# Mutational analysis of a minibinder against the UPF0146 protein MOIL_01034

Target, MOIL_01034 from Euryarchaeota (possibly a single domain): MFRFNNLAEYIIKNYSGMVVEIGVGYNFYVGKALYEKMQYFATDIKEIKNPPFNMVIDDVFDPDLPLYEGAKLLLSINPPEEIQPAICELGRTVSSSVIIKPLNDETIDFKRYYKEVSIINYKKSHFYELKSPR

Starting binder, 74 residues: MKRVPVVVTRDKNIVTFSFPEDVSEDVILDNLMRLLRRFRIFGKPRKYEVRLKDGRRYRLIVKDDRGRLEPIED

Here is the predicted structure of the unmutated complex.
């Protein structure tokens, strides 16, 4: 069972529009699937060698906001707790939903940032979905 | 038609598109105009540069939703 493939499937099924993955590092599984099916690019503070999708080097603590304007979803997989507030603040600033799939369920209190916080179990893929108010 | 992944870096007013392989100018323009059309939020005004794997460099000039490449000699 491919938990990252199921996360990508959930996103493709539930979102129409631009998706930005934040802090992609070298975990390309979800991004490769999204890049083939929708408008997707990834960001990280460090340059990643030969990524299989479009990538922009950007710092989530000092983001180039125009880059994210129009995003329907900000996605982050295994983000350290220390960057999760910055991801949530960015999502609020540009009125995007946020999906965070944490490592070992290490999370901040997402209800400080979003009113609609759901714990999703989609085909054994576990993640948090923070819905932008319309 | 061929989607070639690019890495985008920014330094002040310069946006650089780095291609991981050597492609023709037509492929460069198709990929970058598609990217810029979709992501026309890289700020204004901006200077655009292109780097290929073999070290060739271009300036991308965008006007009226059309682009052209000017080689940069080092």
């Amino acid at each position: 069972m491919f938990r990252f493939n199921n996360l990508a499937e959930y996103i493709i099924k539930n979102y129409s529009g631009m998706v930005v993955e934040i802090g992609v590092g070298y975990n390309f599984y979800v991004g490769k699937a999204l890049y083939e099916k929708m408008q997707y690019f990834a960001t990280d503070i460090k340059e990643i060698k030969n990524p299989p999708f479009n990538m922009v080097i950007d710092d989530v603590f000092d983001p180039d906001l125009p880059l994210y304007e129009g995003a329907k979803l900000l996605l982050s997989i295994n983000p350290p707790e220390e960057i999760q507030p910055a991801i949530c603040e960015l999502g609020r600033t540009v009125s995007s939903s946020v999906i965070i799939k944490p490592l070992n369920d290490e999370t901040i209190d997402f209800k400080r940032y979003y009113k609609e916080v759901s714990i999703i179990n989609y085909k054994k893929s576990h993640f948090y979905e923070l819905k932008s108010p319309r | 038609m061929k989607r070639v992944p690019v890495v985008v870096t920014r330094d002040k007013n310069i946006v650089t598109f780095s291609f991981p392989e050597d492609v023709s100018e037509d492929v460069i323009l198709d990929n970058l105009m598609r990217l810029l059309r979709r992501f026309r939020i890289f700020g204004k005004p901006r200077k655009y540069e292109v780097r290929l794997k073999d070290g060739r460099r271009y300036r991308l000039i965008v006007k009226d939703d059309r682009g052209r490449l000017e080689p940069i000699e080092d």

The binder's first strand paired with the target's backbone at Met55 and Ile57. Its first helix and the following loop lay against target Met18, Gln39, Phe41 and Leu67, while two binder arginines reached an acidic patch formed by target Asp58 and Asp64. All structures and binding effects described here were predicted, and none is an experimental finding.

## The paired strand and its flanks

The starting design was the first incumbent, the best design so far. In P5A+V6F+L35F+R38Q, the replaced Pro5 had contacted target Pro52 and Phe53, Val6 and Leu35 had bordered target Asn54, and Arg38 had hydrogen-bonded to target Gln39. Predicted binding was on par with the incumbent, which was retained. Both new phenylalanines rested on target Asn54, perhaps offsetting the lost contact with target Pro52 and a lost hydrogen bond to target Tyr35.

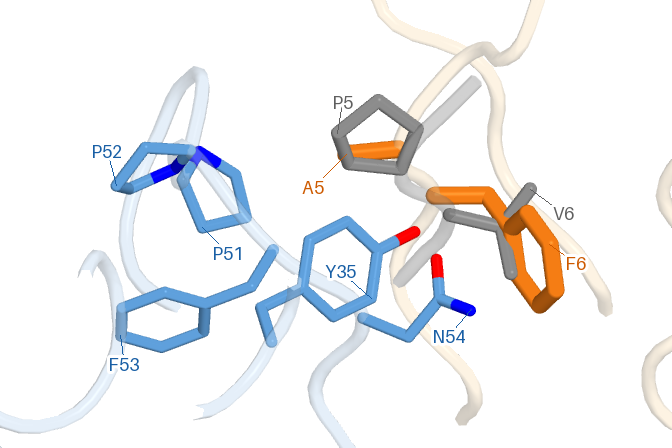
P5A+V6F near target Pro52, Phe53 and Asn54, with old side chains in gray, new ones in orange and target residues in blue. Each close-up shows one of several predicted models, with close polar atoms joined by dashes; only those that persist from model to model count as bonds in the text.

R3S+V8F+R10Y+R46K altered Arg3, which touched target Tyr35, Val8, which lay on target Val56, and both arginines at the acidic patch. Modelled engagement waned sharply. The mutant could not be placed reliably; loss of the Arg10 salt bridges was one possible cause among several.

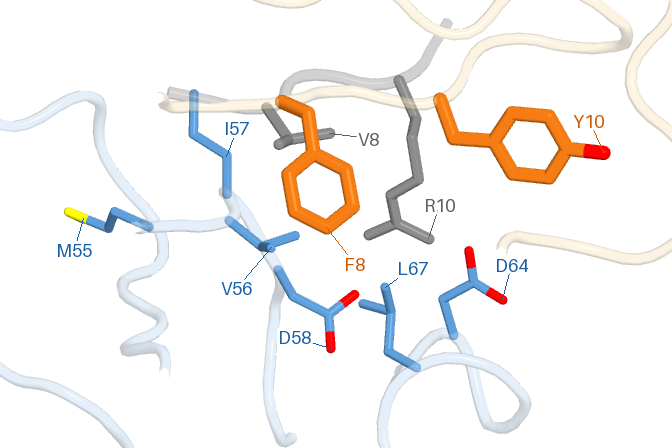
V8F+R10Y near target Val56, Asp58 and Asp64.

I41R+R46P replaced Ile41, which touched target Leu67, and Arg46, which paired with target Asp64. The mutant was predicted to bind less avidly than the incumbent. Its position was uncertain, but a charge beside leucine, a lost salt bridge or a proline-constrained loop could each have contributed.

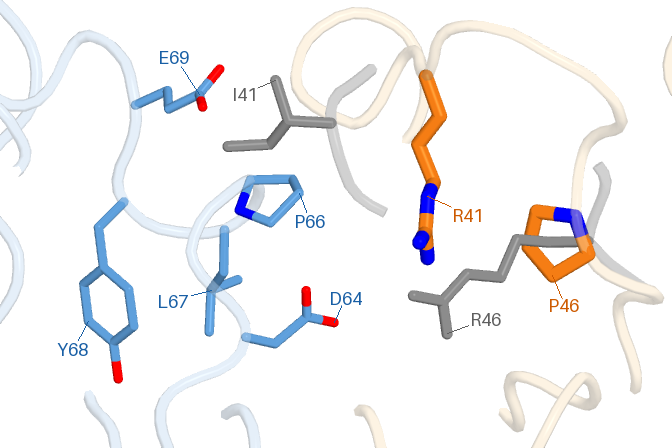
I41R+R46P, laid onto the earlier pose, near target Asp64 and Leu67.

P5Y+V7R changed Pro5, on target Pro52 and Phe53, and Val7, nestled among target Glu47, Pro51 and Ile57. Carrying these mutations, the binder was expected to bind far worse. No dependable complex emerged, and the larger side chains may have crowded a surface suited to compact ones.

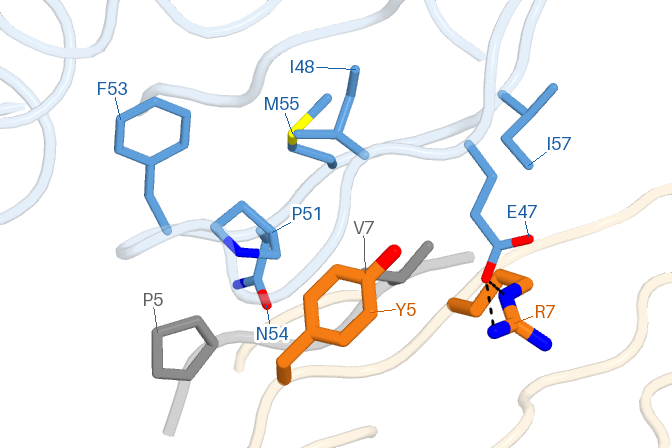
P5Y+V7R near target Glu47, Pro51, Phe53 and Ile57.

R10Y+L35R removed Arg10, which bridged target Asp58 and Asp64, and Leu35, which grazed target Asn54. Binding was expected to decrease greatly. The binding mode was unresolved. A second poor result involving R10Y suggested that the positive charge mattered, although neither mutant isolated it.

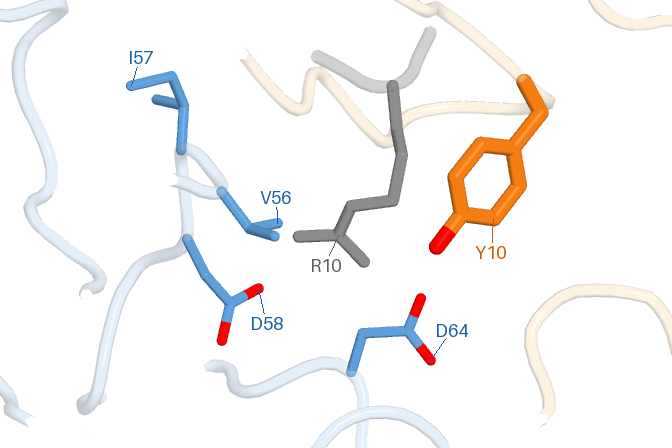
R10Y, laid onto the earlier pose, near target Asp58 and Asp64.

## The surface around target Phe41, Val56 and Ile57

R34Y+I41F replaced Arg34, a helix residue without a stable target contact, and Ile41, the loop residue on target Leu67. With this pair, the modelled binder appeared to bind more tightly, and it became the incumbent. Binder Phe41 reached both Leu67 and Phe41 of the target, whereas Tyr34 made no lasting contact. Broader hydrophobic packing was a plausible explanation, though a contribution from Tyr34 could not be excluded.

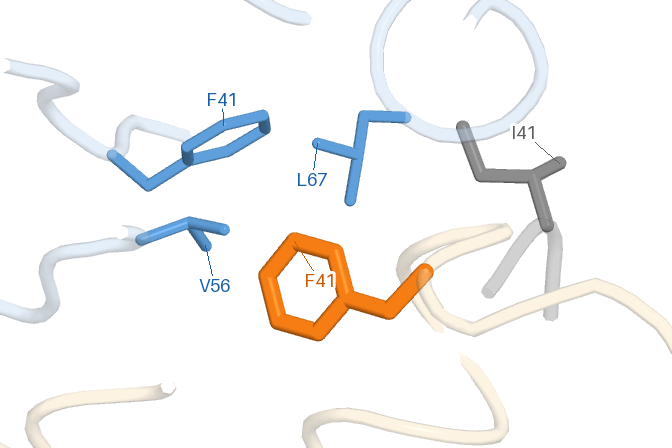
I41F near target Phe41, Val56 and Leu67, with the old binder laid onto the new pose.

V8W+R40L changed Val8, on target Val56, and Arg40, which brushed target Pro66 and Leu67. Predicted binding was looser than the incumbent's. Trp8 kept the strand pairing and reached target Leu67, but binder Phe41 lost that contact and Leu40 found no steady partner. The indole may have displaced the neighboring loop.

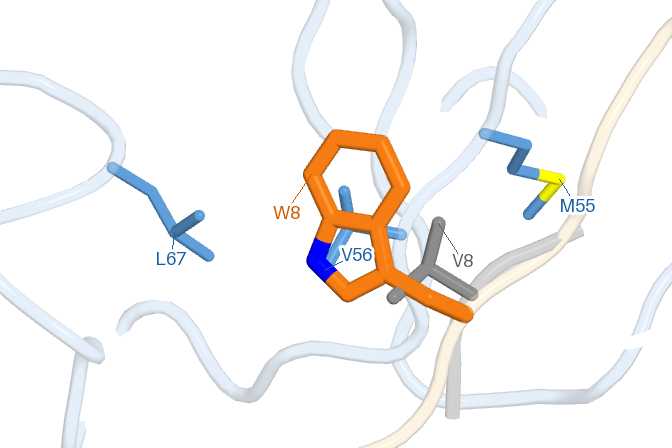
V8W near target Met55, Val56 and Leu67.

V7S+V23E replaced Val7, against target Glu47, Pro51 and Ile57, and Val23, a loop residue with no persistent target contact. Computed engagement fell steeply. No reliable arrangement was found; serine probably offered too little nonpolar surface, although Glu23 might also have disturbed the binder.

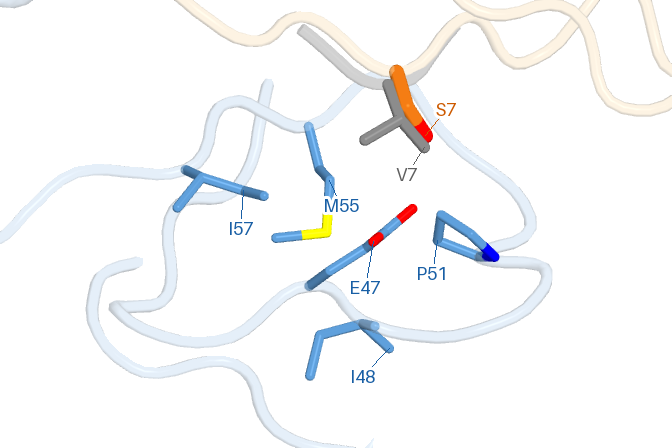
V7S near target Glu47, Pro51 and Ile57.

R3I+V8A removed Arg3, hydrogen-bonded to the backbone of target Tyr35, and shortened Val8, on target Val56. The mutant was predicted to bind far less avidly. Ile3 let go of the target and binder Val7 lost target Glu47, while Ala8 retained the valine's partners. Either the missing hydrogen bond or thinner packing could have been responsible.

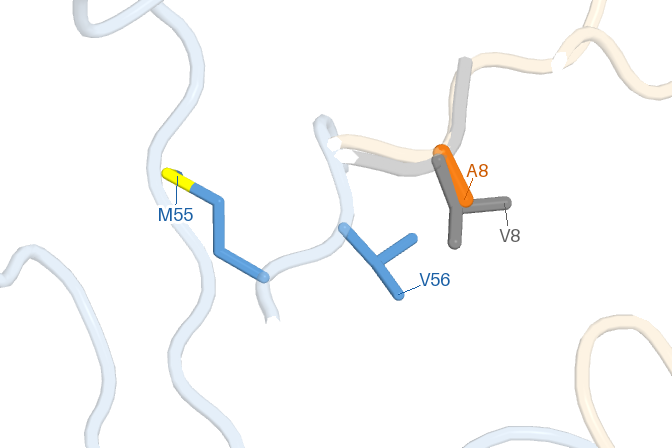
V8A near target Met55 and Val56.

R38M+F39L altered the end of the helix, where Arg38 made a backbone hydrogen bond to target Gln39 and Phe39 touched target Met18, Gln39 and Phe41. Carrying both mutations, the binder was computed to bind better and became the incumbent. Met38 took over those three target residues, and Leu39 settled against target Phe41, Val56 and Leu67. Together they apparently covered more of the hydrophobic surface.

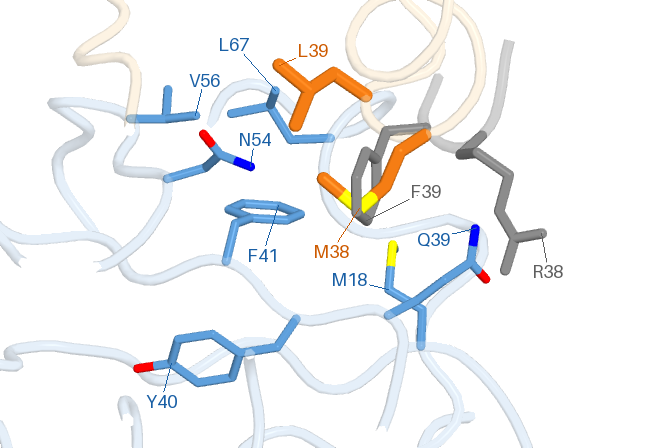
R38M+F39L near target Met18, Gln39, Phe41, Val56 and Leu67.

## The edges at target Tyr35 and Asp64

R3K+I14T+D22S+P71R changed Arg3, on target Tyr35, and three residues lacking stable target contacts. Binding was expected to increase, and all four mutations were carried forward. Lys3 preserved the arginine's interactions. Elsewhere, binder Arg40 gained a backbone hydrogen bond with target Leu67 and binder Phe42 engaged target Asp64 and Pro66, while the salt bridges from Arg10 to target Asp58 and from Arg46 to target Asp64 disappeared. The loop seemed to have shifted, but the contacts did not reveal which mutation mattered.

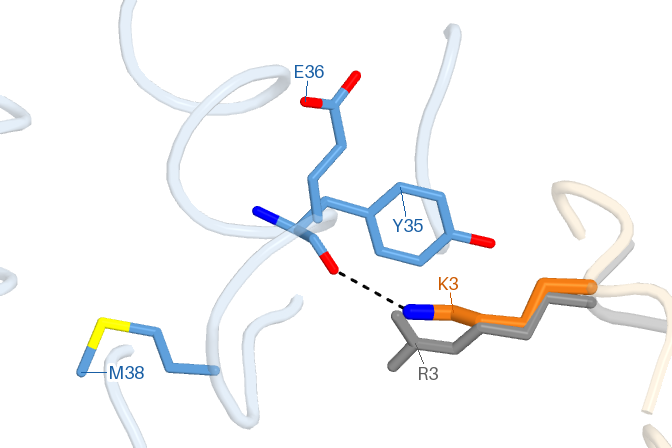
R3K near target Tyr35, Glu36 and Met38.

R10D+F41Y replaced Arg10, still paired with target Asp64, and binder Phe41, on target Leu67. With these changes, the modelled binder appeared to bind far less tightly. It had no well-defined placement. Asp10 was probably repelled by the acidic patch, and the tyrosine hydroxyl may have been costly to bury.

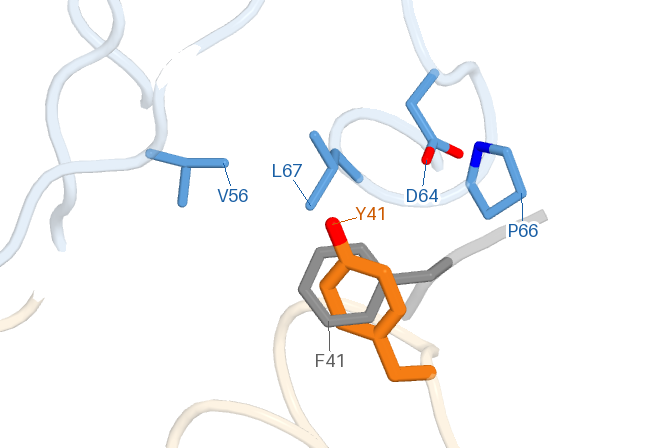
F41Y, laid onto the earlier pose, near target Val56, Pro66 and Leu67.

V6A+G43Q changed Val6, whose backbone bonded to target Asn54 and Met55, and Gly43, which had no regular target partner. Predicted binding was looser than the incumbent's. Ala6 kept the backbone bonds, and Gln43 skimmed target Pro66 and Glu69. Binder Arg40 and Phe42 lost their recently gained contacts, although Arg10 regained target Asp58. Glycine may have permitted a loop shape that glutamine disfavored.

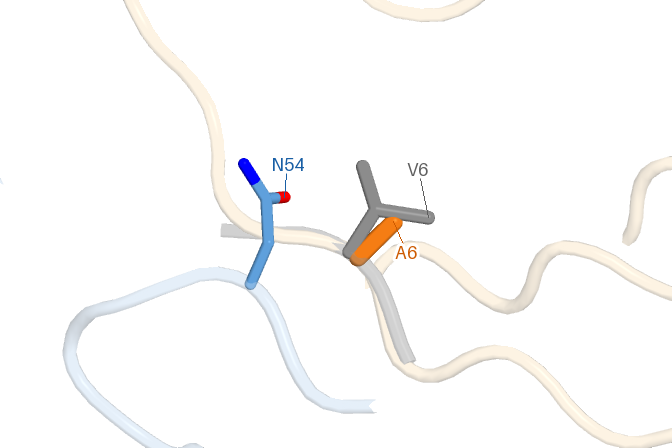
V6A beside target Asn54.

K3I+P5A+F41S+F42P replaced Lys3 (on target Tyr35), Pro5 (on target Pro52 and Phe53) and the two phenylalanines facing target Pro66 and Leu67. Modelled engagement waned markedly. No trustworthy complex was obtained, and the loss plausibly reflected weakening both edges at once.

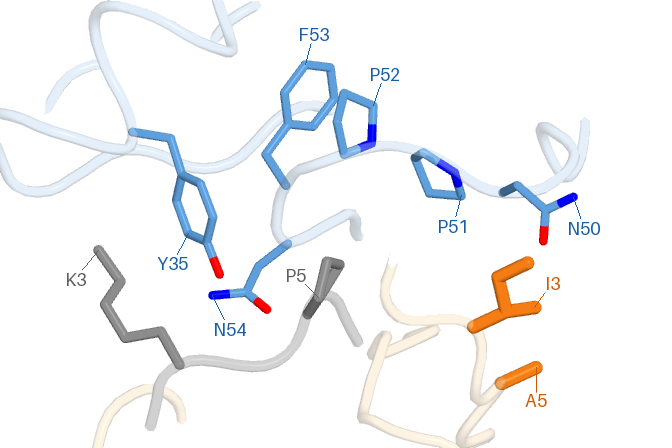
K3I+P5A, laid onto the earlier pose, near target Tyr35, Pro52 and Phe53.

V4L+V6K altered Val4, in light contact with target Tyr35 and Asn54, and the backbone-paired Val6. The mutant was predicted to bind much less avidly. Without a reliable structure the cause remained unclear, though a charge at position 6 or extra bulk at position 4 might have upset strand pairing.

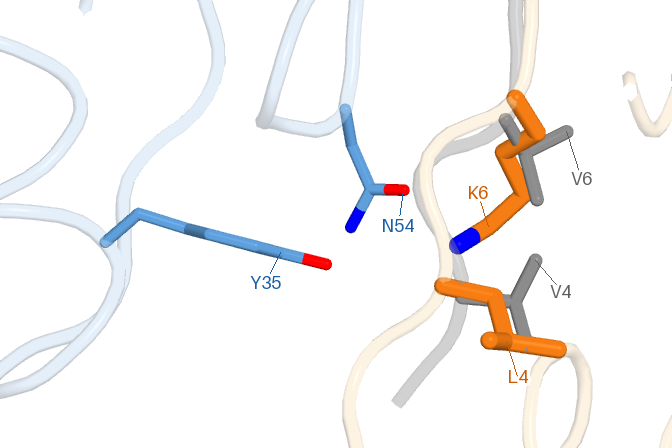
V4L+V6K, laid onto the earlier pose, near target Tyr35 and Asn54.

V6A+P20S shortened Val6, beside target Asn54, and replaced Pro20, a loop residue without a stable target contact. Carrying this pair, the binder was expected to bind like the incumbent, which was kept. Strand pairing persisted, Ser20 grazed target Asn50, and binder Pro5 reached target Tyr35. The same loop contacts vanished as with V6A+G43Q, so their loss alone did not explain that earlier decline.

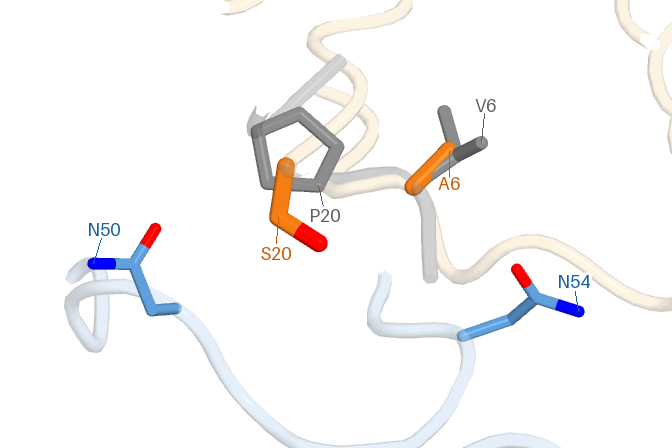
V6A+P20S near target Asn50 and Asn54.

## The whole interface

The best design carried R3K+I14T+D22S+R34Y+R38M+F39L+I41F+P71R. It was predicted to bind far better than the starting binder, with a confidently modelled interface.

Final sequence: MKKVPVVVTRDKNTVTFSFPESVSEDVILDNLMYLLRMLRFFGKPRKYEVRLKDGRRYRLIVKDDRGRLERIED

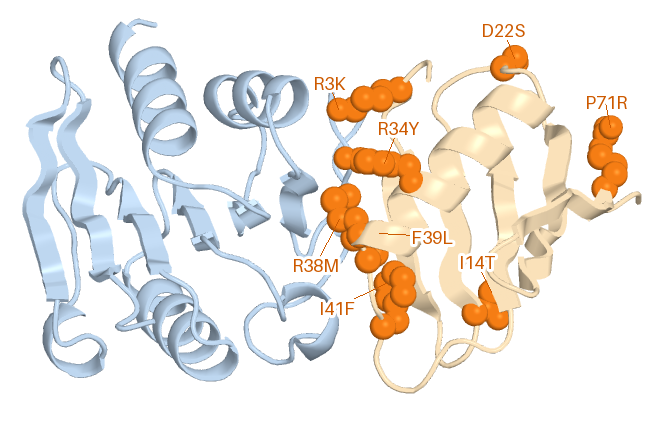
The final complex, with the target in pale blue, the binder in pale orange and side chains that differ from the start as orange spheres.

The predictions favored a binder strand paired with target Met55 and Ile57, bearing compact hydrophobic valines at positions 7 and 8. It was flanked by lysine or arginine at position 3, against target Tyr35, and arginine at position 10, against target Asp64. Binder Met38, Leu39 and Phe41 supplied nonpolar cover for target Met18, Phe41, Val56 and Leu67, while binder Arg40 and Phe42 held the target's Asp64–Leu67 edge. Position 6 acted mainly through its backbone and tolerated alanine or phenylalanine in some combinations.

Because every mutant combined several changes, individual liabilities remained inferences. The predictions disfavored designs with polar or charged residues at binder positions 7 or 41, lysine at 6, a much larger or smaller residue at 8, or loss of Gly43 or of the positive charge at 3 or 10.